The target is a carboxymuconolactone decarboxylase family protein from Sphingomonadaceae.

Target sequence: MSEEMRRATGRQTFEEILGLPAGDPATPLMVAAQDFVFAEVWNRPGLDRRSRRWITLASVAAAGSPTAIHAYALAGLASGDLTMPELREFTLQFAIFQGFPKAVEVERILDEIARAQEDQLL

Starting antibody Fv, numbered sequentially along each chain: VH: EVQLVESGGGLVQPGGSLRLSCAASGFRLYDYIIHWVRQAPGKGLEWVASINAKYRVAYYADSVKGRFTISADTSKNTAYLQMNSLRAEDTAVYYCARKGDDDNGDKGLAYWGQGTLVTVSS VL: DIQMTQSPSSLSASVGDRVTITCRASQSVFDYLAWYQQKPGKAPKLLIYSADTLESGVPSRFSGSRSGTDFTLTISSLQPEDFATYYCQQNESTRPTFGQGTKVEIK

Folding the sequences together gives this model.
Amino acid sequence: MSEEMRRATGRQTFEEILGLPAGDPATPLMVAAQDFVFAEVWNRPGLDRRSRRWITLASVAAAGSPTAIHAYALAGLASGDLTMPELREFTLQFAIFQGFPKAVEVERILDEIARAQEDQLL
Amino acid sequence: EVQLVESGGGLVQPGGSLRLSCAASGFRLYDYIIHWVRQAPGKGLEWVASINAKYRVAYYADSVKGRFTISADTSKNTAYLQMNSLRAEDTAVYYCARKGDDDNGDKGLAYWGQGTLVTVSS
Amino acid sequence: DIQMTQSPSSLSASVGDRVTITCRASQSVFDYLAWYQQKPGKAPKLLIYSADTLESGVPSRFSGSRSGTDFTLTISSLQPEDFATYYCQQNESTRPTFGQGTKVEIK
């Protein structure tokens, strides 16, 4: 795969996974994210996209990153890969091994997403 | 009863524009991803674009990206496909479609409209 | 994009015959594959989803199976209403793609 094809694949995959426009990467970290994480890892055949979303969500929730939790939960919903009922079950499962304080933060973020959608409907 | 009805097809010159409509009834368009699928005369099915109106995320086939724009008006329960810079190869019957209901959201496209013909010819 | 290669492109069979149509994905799509039937002038009709799950209202003579990236639609005993074109579709990606179609004609 040429560098140009890898970059283009990475941008497409980023947009598919996150539901956000991909930019040109400005830093070595962003180059690695686009050209390796999105161009290759997310497209590897050994694990389906839905499973990769659950692993990613559990990882960013365990890290305690509200921004990443919000981004990946919203992306899962927006792509149609995940549902809100499933995310509620995820939160319960997550609490078993990561504790209620972190799980309550996940639930708060899910509630924010749900309220934002209800407000748009009204 | 779930229904989808396409409209807006017709004859247009190369380079011209058309806007297709997909009117939904029996369900809230807000709650489902709407897909556009086309079929050139005597040819197979080709996915064109998809939209999640709730989360405002759209996906496009490479063959139409940059020329077509999918959108939705949830107040009219209608999705739209704006087709610009039309080419002869865009000549097709255009269907809108929606997934069937299941617990996991893994069902195929269970609901289809009857299609609207777009002819791009000099 | 994930390419779906269907075979054969067409076939002729008699009522009562067992008919098999295959679809190969260019990469793994797991079980995220659907089969559709389309009759002339009509929209496609969903037959099978998740590779082997029959859609409600579809006759039990239709079945699907998977072996790796190879998928099979089988009609165990062809009926007059089954002559149509059949399509597979992967929906592992947000860019779902269809096979080229297989036309089934009744002798």
């Amino acid at each position: 795969m040429s560098e140009e094809m890898r970059r283009a694949t990475g941008r497409q995959t980023f947009e598919e996974i996150l539901g956000l426009p991909a930019g040109d990467p400005a830093t070595p970290l962003m180059v690695a994210a686009q050209d390796f994480v999105f161009a290759e890892v997310w497209n590897r055949p050994g694990l389906d996209r839905r499973s990769r979303r659950w692993i990613t969500l559990a990882s960013v929730a365990a890290a305690g990153s509200p921004t990443a939790i919000h981004a990946y939960a919203l992306a899962g919903l927006a792509s149609g890969d995940l549902t809100m009922p499933e995310l509620r079950e995820f939160t319960l499962q997550f609490a078993i091994f990561q504790g209620f304080p972190k799980a309550v933060e996940v639930e708060r973020i899910l509630d924010e997403i749900a309220r934002a959608q209800e407000d748009q409907l009204l | 009863e779930v229904q989808l009805v396409e409209s807006g097809g017709g004859l247009v010159q190369p380079g011209g524009s058309l806007r297709l409509s997909c009117a939904a009834s029996g369900f809230r368009l807000y709650d489902y991803i709407i897909h556009w699928v086309r079929q050139a005369p005597g040819k197979g099915l080709e996915w064109v674009a998809s939209i999640n109106a709730k989360y405002r995320v759209a996906y496009y086939a490479d063959s139409v990206k940059g020329r077509f724009t999918i959108s939705a008006d949830t107040s009219k329960n209608t999705a739209y496909l704006q087709m610009n810079s039309l080419r002869a190869e865009d000549t097709a019957v255009y269907y809108c479609a929606r997934k069937g209901d299941d617990d996991n959201g893994d069902k195929g496209l269970a609901y289809w409209g009857q299609g609207t013909l777009v002819t791009v010819s000099s | 994009d994930i390419q779906m290669t269907q075979s054969p492109s067409s076939l002729s069979a008699s009522v009562g015959d067992r008919v098999t149509i295959t679809c190969r994905a260019s990469q793994s799509v797991f079980d995220y594959l659907a089969w559709y039937q389309q009759k002339p002038g009509k929209a496609p009709k969903l037959l099978i989803y998740s590779a082997d799950t029959l859609e409600s209202g579809v006759p039990s003579r239709f079945s699907g199976s998977r072996s790796g990236t190879d998928f099979t639609l089988t009609i165990s005993s062809l009926q007059p209403e089954d002559f149509a074109t059949y399509y597979c579709q992967q929906n592992e990606s947000t860019r779902p793609t269809f096979g080229q179609g297989t036309k089934v004609e009744i002798k």

Every structure and change in binding here is computed, not measured.

The first mutant combines heavy-chain Tyr55→Phe and Val57→His with light-chain Phe30→Thr and Arg95→Leu, and predicted binding moves sharply downward. Originally, the heavy-chain pair rests against the target's Ala78, Phe30 covers its Gly46–Asp48 loop, and Arg95 forms a salt bridge with its Glu16. Leucine cannot keep that bridge, but with no reliable pose, the blame cannot be assigned.

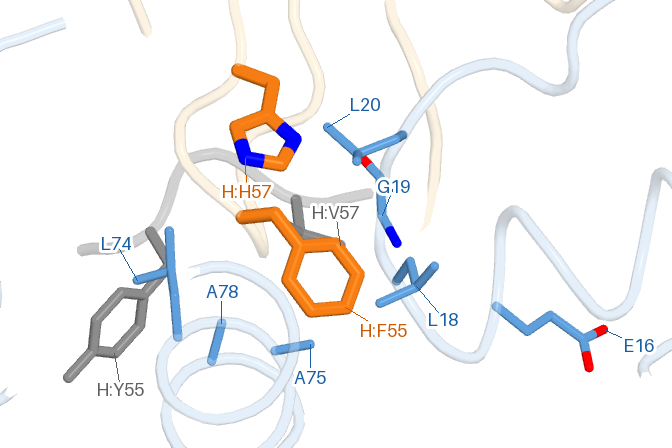
Heavy-chain Tyr55→Phe and Val57→His near target Leu74 and Ala78, with old side chains gray, new ones orange and target residues blue. Only one of the repeated predictions is pictured each time, with dashes for its possible hydrogen bonds; the text counts only contacts that most of the models share.

Given heavy-chain Tyr55→Arg alone, the mutant is expected to fall far short of the working design, still the starting antibody. This CDR-H2 tyrosine lies against target Leu74, Leu77, Ala78 and Gln117. No dependable pose emerges, but a flexible, charged side chain presumably suits that largely greasy patch poorly.

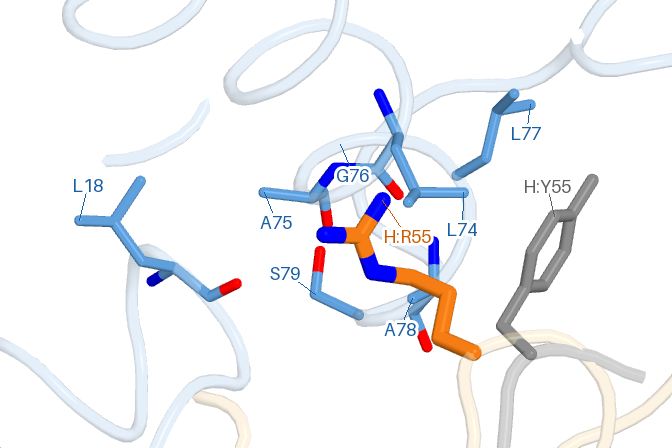
Heavy-chain Tyr55→Arg, overlaid on the earlier pose, near target Leu74, Leu77 and Ala78.

Per the model, heavy-chain Tyr55→Phe on its own probably leaves affinity about the same. Phenylalanine keeps the same partners, suggesting that the ring matters more than the hydroxyl. Backbone hydrogen bonds appear between CDR-H3 and target Arg50 and Thr83, without net benefit, so tyrosine stays.

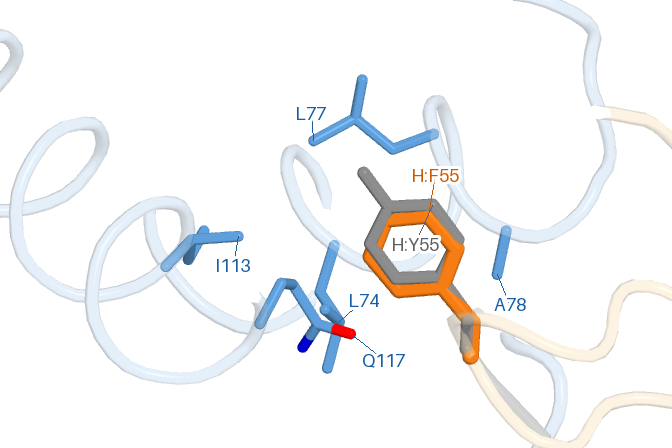
Heavy-chain Tyr55→Phe beside target Leu74, Leu77, Ala78 and Gln117.

After heavy-chain Asn52→Gln and Asn104→His plus light-chain Phe30→Leu and Tyr32→Phe, modelled binding drops steeply. Asn52 normally hydrogen-bonds to the backbone of target Ala78, and Tyr32 to target Asp48. Glutamine changes the reach of the first bond and phenylalanine cannot make the second, though the uncertain pose leaves the cause open.

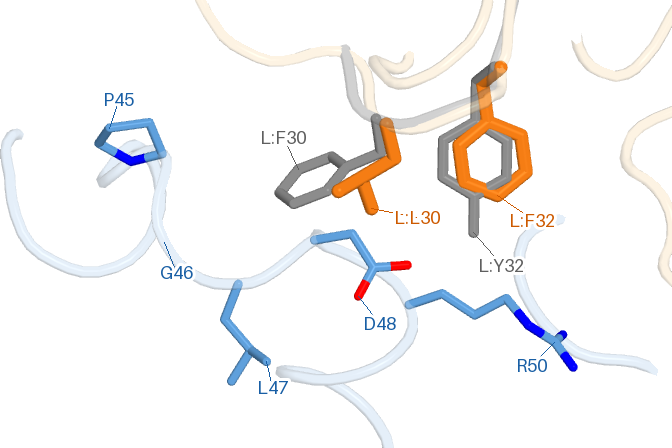
Light-chain Phe30→Leu and Tyr32→Phe, overlaid on the earlier pose, by target Gly46, Leu47 and Asp48.

With heavy-chain Tyr30→Thr and Tyr55→Leu and light-chain Phe30→Ile and Glu92→Lys, the mutant is expected to trail the working design badly. Lysine might seem a better neighbor for target Asp48 than glutamate, but the aromatic rings facing target Leu121, Leu74 and Leu47 vanish at the same time. The model finds no convincing pose.

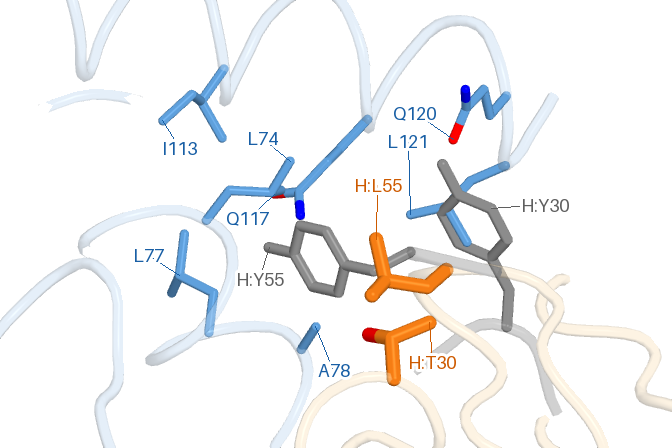
Heavy-chain Tyr55→Leu and Tyr30→Thr near target Leu74, Gln117 and Leu121.

Combining heavy-chain Ile33→Lys and Tyr55→Phe with light-chain Ser28→Thr and Glu92→Gln probably lowers predicted affinity. Phe55 is tolerated alone, so suspicion falls on the others. Lys33 brings a charge where isoleucine grazes target Ala78–Gly80, while Gln92 removes one beside target Asp48. The pose is too uncertain to separate these effects.

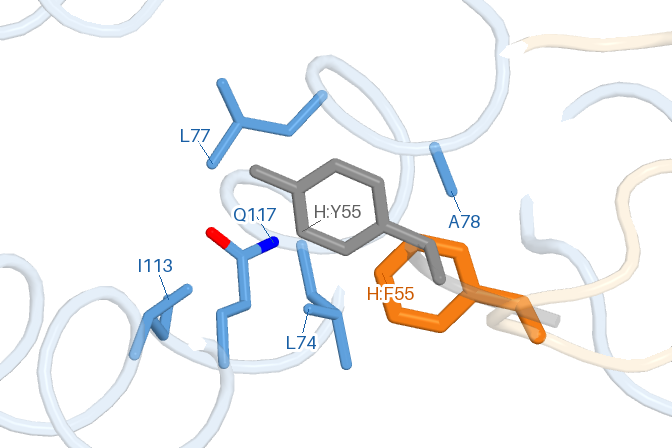
Heavy-chain Tyr55→Phe near target Leu74, Leu77 and Ala78.

After heavy-chain Tyr30→Leu and light-chain Ser28→Glu, computed binding moves neither up nor down. Leu30 still touches target Leu121 but gives up the hydrogen bond to the backbone of target Gln117. Glu28 settles against target Pro45, and light-chain Glu92 loses its like-charge contact with target Asp48. Gains and losses may cancel, and neither replacement is kept.

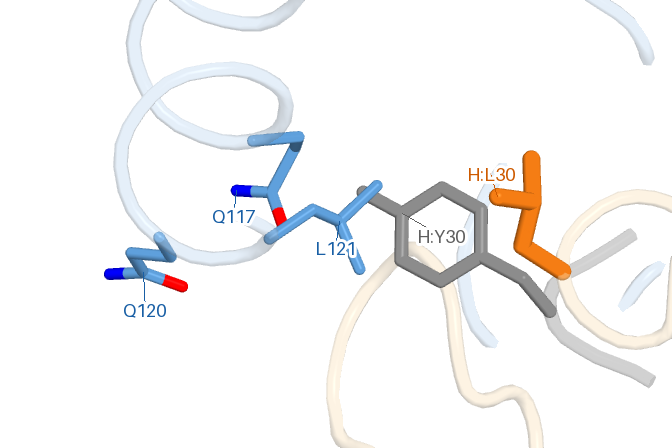
Heavy-chain Tyr30→Leu beside target Gln117, Gln120 and Leu121.

Given light-chain Phe30→Asn, the mutant is expected to bind far more weakly than the working design. This CDR-L1 ring lies across target Gly46, Leu47 and Asp48. A small polar amide likely cannot cover that stretch, although there is no trustworthy pose to confirm it.

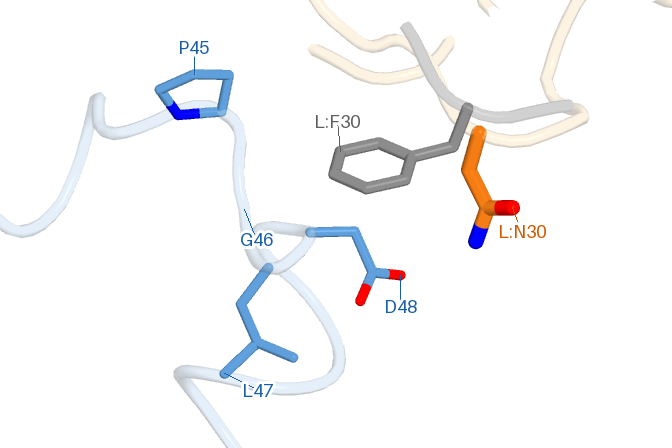
Light-chain Phe30→Asn, overlaid on the earlier pose, by the target's Pro45–Asp48 loop.

Light-chain Phe30→Tyr probably lowers affinity too, per the model, though less severely. The pose is again unresolved. Keeping the ring seems to help, but the added hydroxyl may be hard to accommodate against the target's loop.

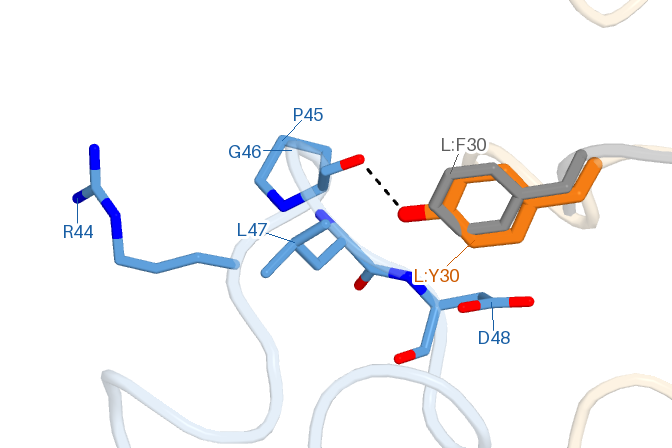
Light-chain Phe30→Tyr beside target Arg44 through Asp48.

With heavy-chain Arg28→Lys, Tyr30→Phe, Tyr55→Ser and Tyr59→Lys, predicted binding falls a long way. Serine is too small to cover the target's Leu74 patch, and Lys59 removes a ring that rests on target Glu16. Either could contribute, but no firm pose is available to check.

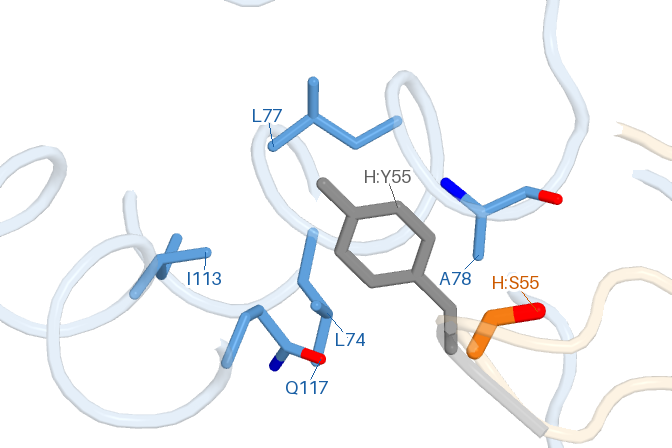
Heavy-chain Tyr55→Ser, overlaid on the earlier pose, near target Leu74, Leu77 and Ala78.

Given heavy-chain Val57→Leu and light-chain Thr94→Ile, the mutant is expected to surpass the working design. Leu57 retains valine's contact with target Ala78 and also reaches Gly19. In CDR-L3, Ile94 nestles against target Glu16 and Arg49, which threonine only brushes, and heavy-chain Tyr59 gains a hydrogen bond to the Glu16 backbone. Larger nonpolar side chains seem to fill spare room, and both enter the working design.

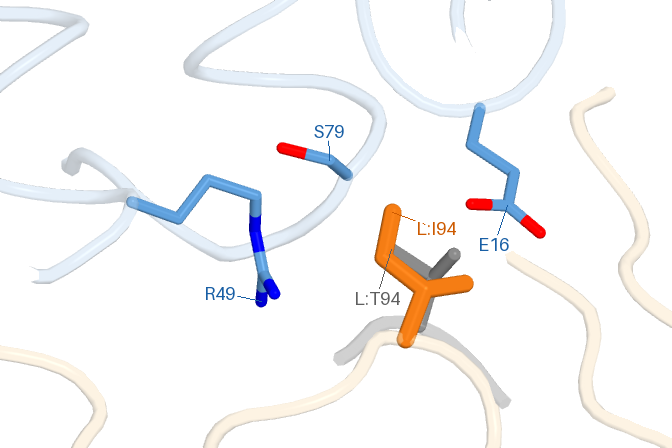
Light-chain Thr94→Ile beside target Glu16, Arg49 and Ser79.

Per the model, heavy-chain Tyr55→Trp with Leu57→Asn probably cuts affinity severely. Tryptophan keeps tyrosine's partners and adds target Ile113, while asparagine holds on to target Ala78 but loses Gly19. The larger ring may crowd the site, or the polar amide may replace leucine poorly. An extra contact is no guarantee of a better fit.

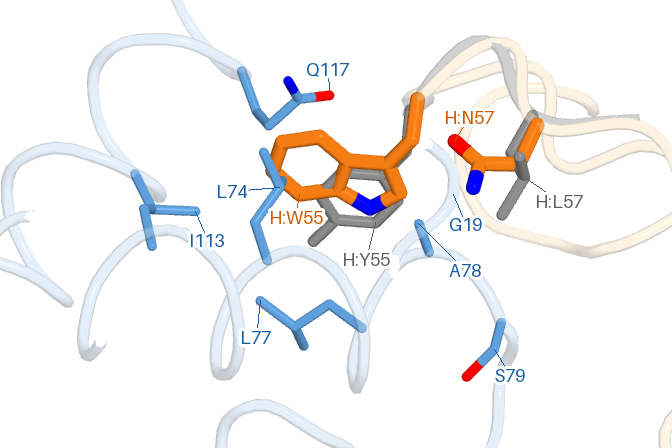
Heavy-chain Tyr55→Trp and Leu57→Asn near target Gly19, Ala78 and Ile113.

After light-chain Arg95→His, modelled binding moves upward. The salt bridge with target Glu16 becomes a hydrogen bond to the same residue. Perhaps the compact histidine costs less to hold in place than a long, flexible arginine, though the contacts alone do not explain the gain. His95 joins the working design.

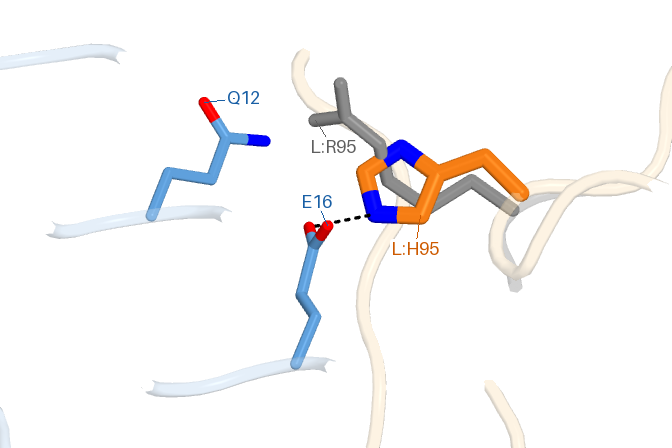
Light-chain Arg95→His beside target Gln12 and Glu16.

With heavy-chain Arg56→Ser and Asn104→Tyr and light-chain Ser93→Thr and Ile94→Pro, the mutant is expected to fall well short of the working design. Tyr104 gains packing against target Pro85 and Glu86, Ser56 loses a glancing touch on target Gln120, and the light-chain pair keeps its partners. These contacts do not account for the drop, although proline could strain the CDR-L3 backbone.

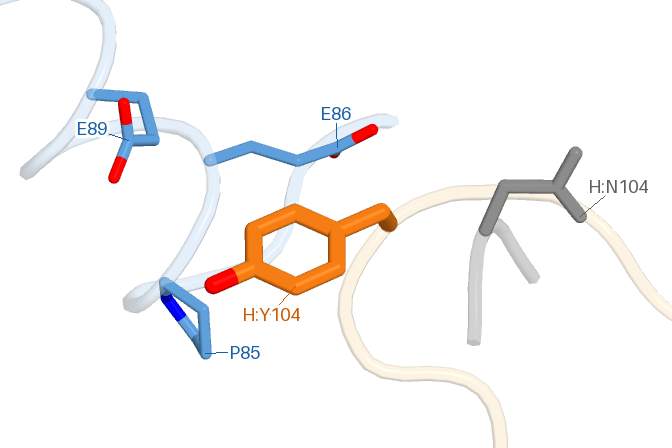
Heavy-chain Asn104→Tyr near target Pro85, Glu86 and Glu89.

Heavy-chain Arg28→Ser, Asp102→Asn and Asn104→Tyr, together with light-chain Asn91→Tyr, probably boost predicted affinity. In CDR-H3, Tyr104 leans on target Pro85, where asparagine only skims Arg50 and Glu86, and Asn102 just reaches target Thr83. Ser28 and Tyr91 make no lasting target contact. A ring against proline is favorable chemistry, and shedding a negative charge near the target's Glu86 may help. But Tyr104 also appears in the previous mutant, and no replacement earns the credit alone. All four are carried forward.

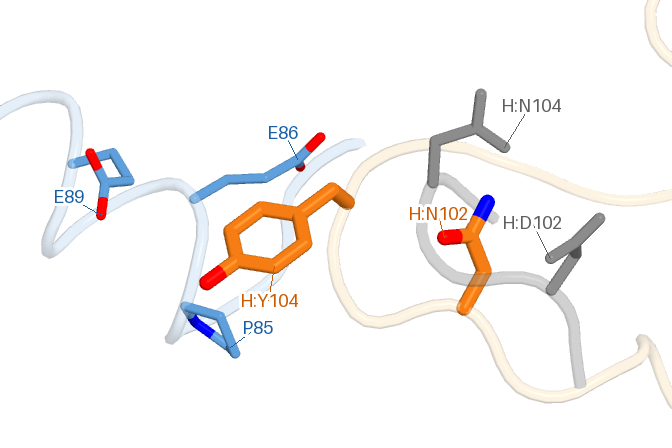
Heavy-chain Asn104→Tyr and Asp102→Asn near target Pro85, Glu86 and Glu89.

After heavy-chain Leu29→Val, computed binding holds about level. Neither side chain keeps steady contact with the target, so this modest trim in CDR-H1 seems to go unnoticed. Leucine stays.

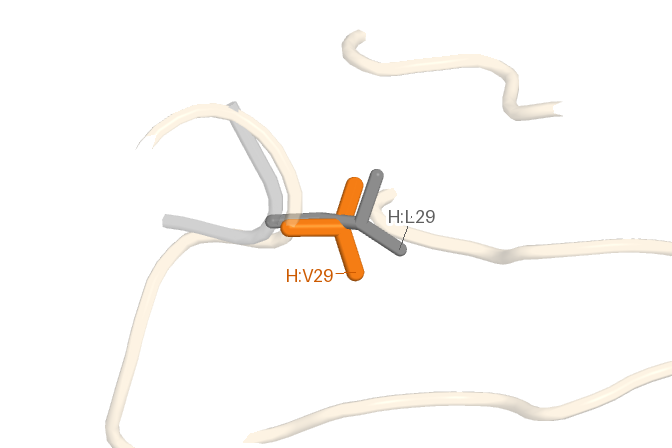
Heavy-chain Leu29→Val, with no target residue close enough to draw.

Given heavy-chain Ala58→Ser and light-chain Asp52→Ser, the mutant is expected to roughly equal the working design. Neither position engages the target before or after, and neither replacement is adopted.

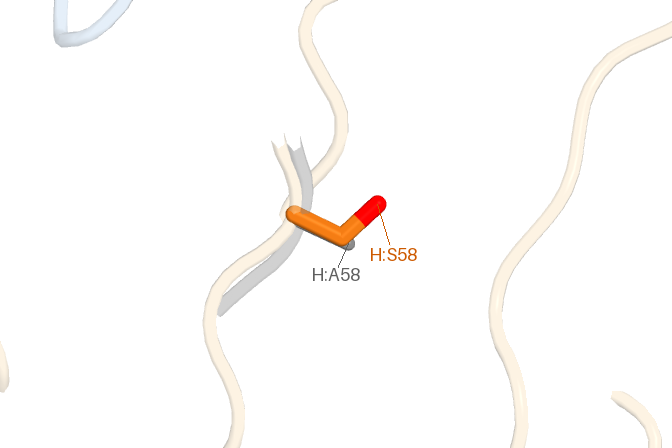
Heavy-chain Ala58→Ser, with no target residue close enough to draw.

The best design overall carries heavy-chain Arg28→Ser, Val57→Leu, Asp102→Asn and Asn104→Tyr, with light-chain Asn91→Tyr, Thr94→Ile and Arg95→His. It is predicted to bind far better than the starting antibody, with a confidently modelled interface.

Final sequence: VH: EVQLVESGGGLVQPGGSLRLSCAASGFSLYDYIIHWVRQAPGKGLEWVASINAKYRLAYYADSVKGRFTISADTSKNTAYLQMNSLRAEDTAVYYCARKGDNDYGDKGLAYWGQGTLVTVSS VL: DIQMTQSPSSLSASVGDRVTITCRASQSVFDYLAWYQQKPGKAPKLLIYSADTLESGVPSRFSGSRSGTDFTLTISSLQPEDFATYYCQQYESIHPTFGQGTKVEIK

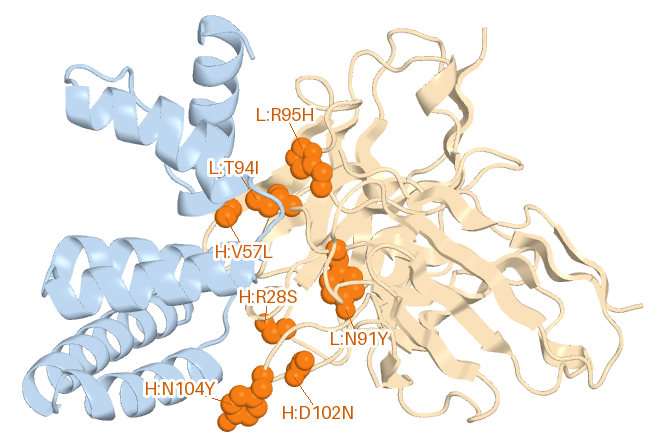
The final complex, with the target pale blue, the binder pale orange and side chains that differ from the start as orange spheres.

For this target, the predictions favor two aromatic anchors: tyrosine or phenylalanine at heavy-chain 55, on the target's Leu74, Leu77 and Ala78, and phenylalanine at light-chain 30, on its Gly46–Asp48 loop. Around them, the favored combination has heavy-chain Leu57 and light-chain Ile94 filling space, and heavy-chain Tyr104 against target Pro85. Target Glu16 is better served by histidine than arginine at light-chain 95. The best design also retains hydrogen bonds from heavy-chain Asn52 and Tyr59 to the target's backbone and from light-chain Tyr32 to target Asp48, though none is tested alone.

The predictions argue against arginine at heavy-chain 55, asparagine or even tyrosine at light-chain 30, and heavy-chain Trp55 paired with Asn57. They favor keeping the anchors and building a closer fit around them.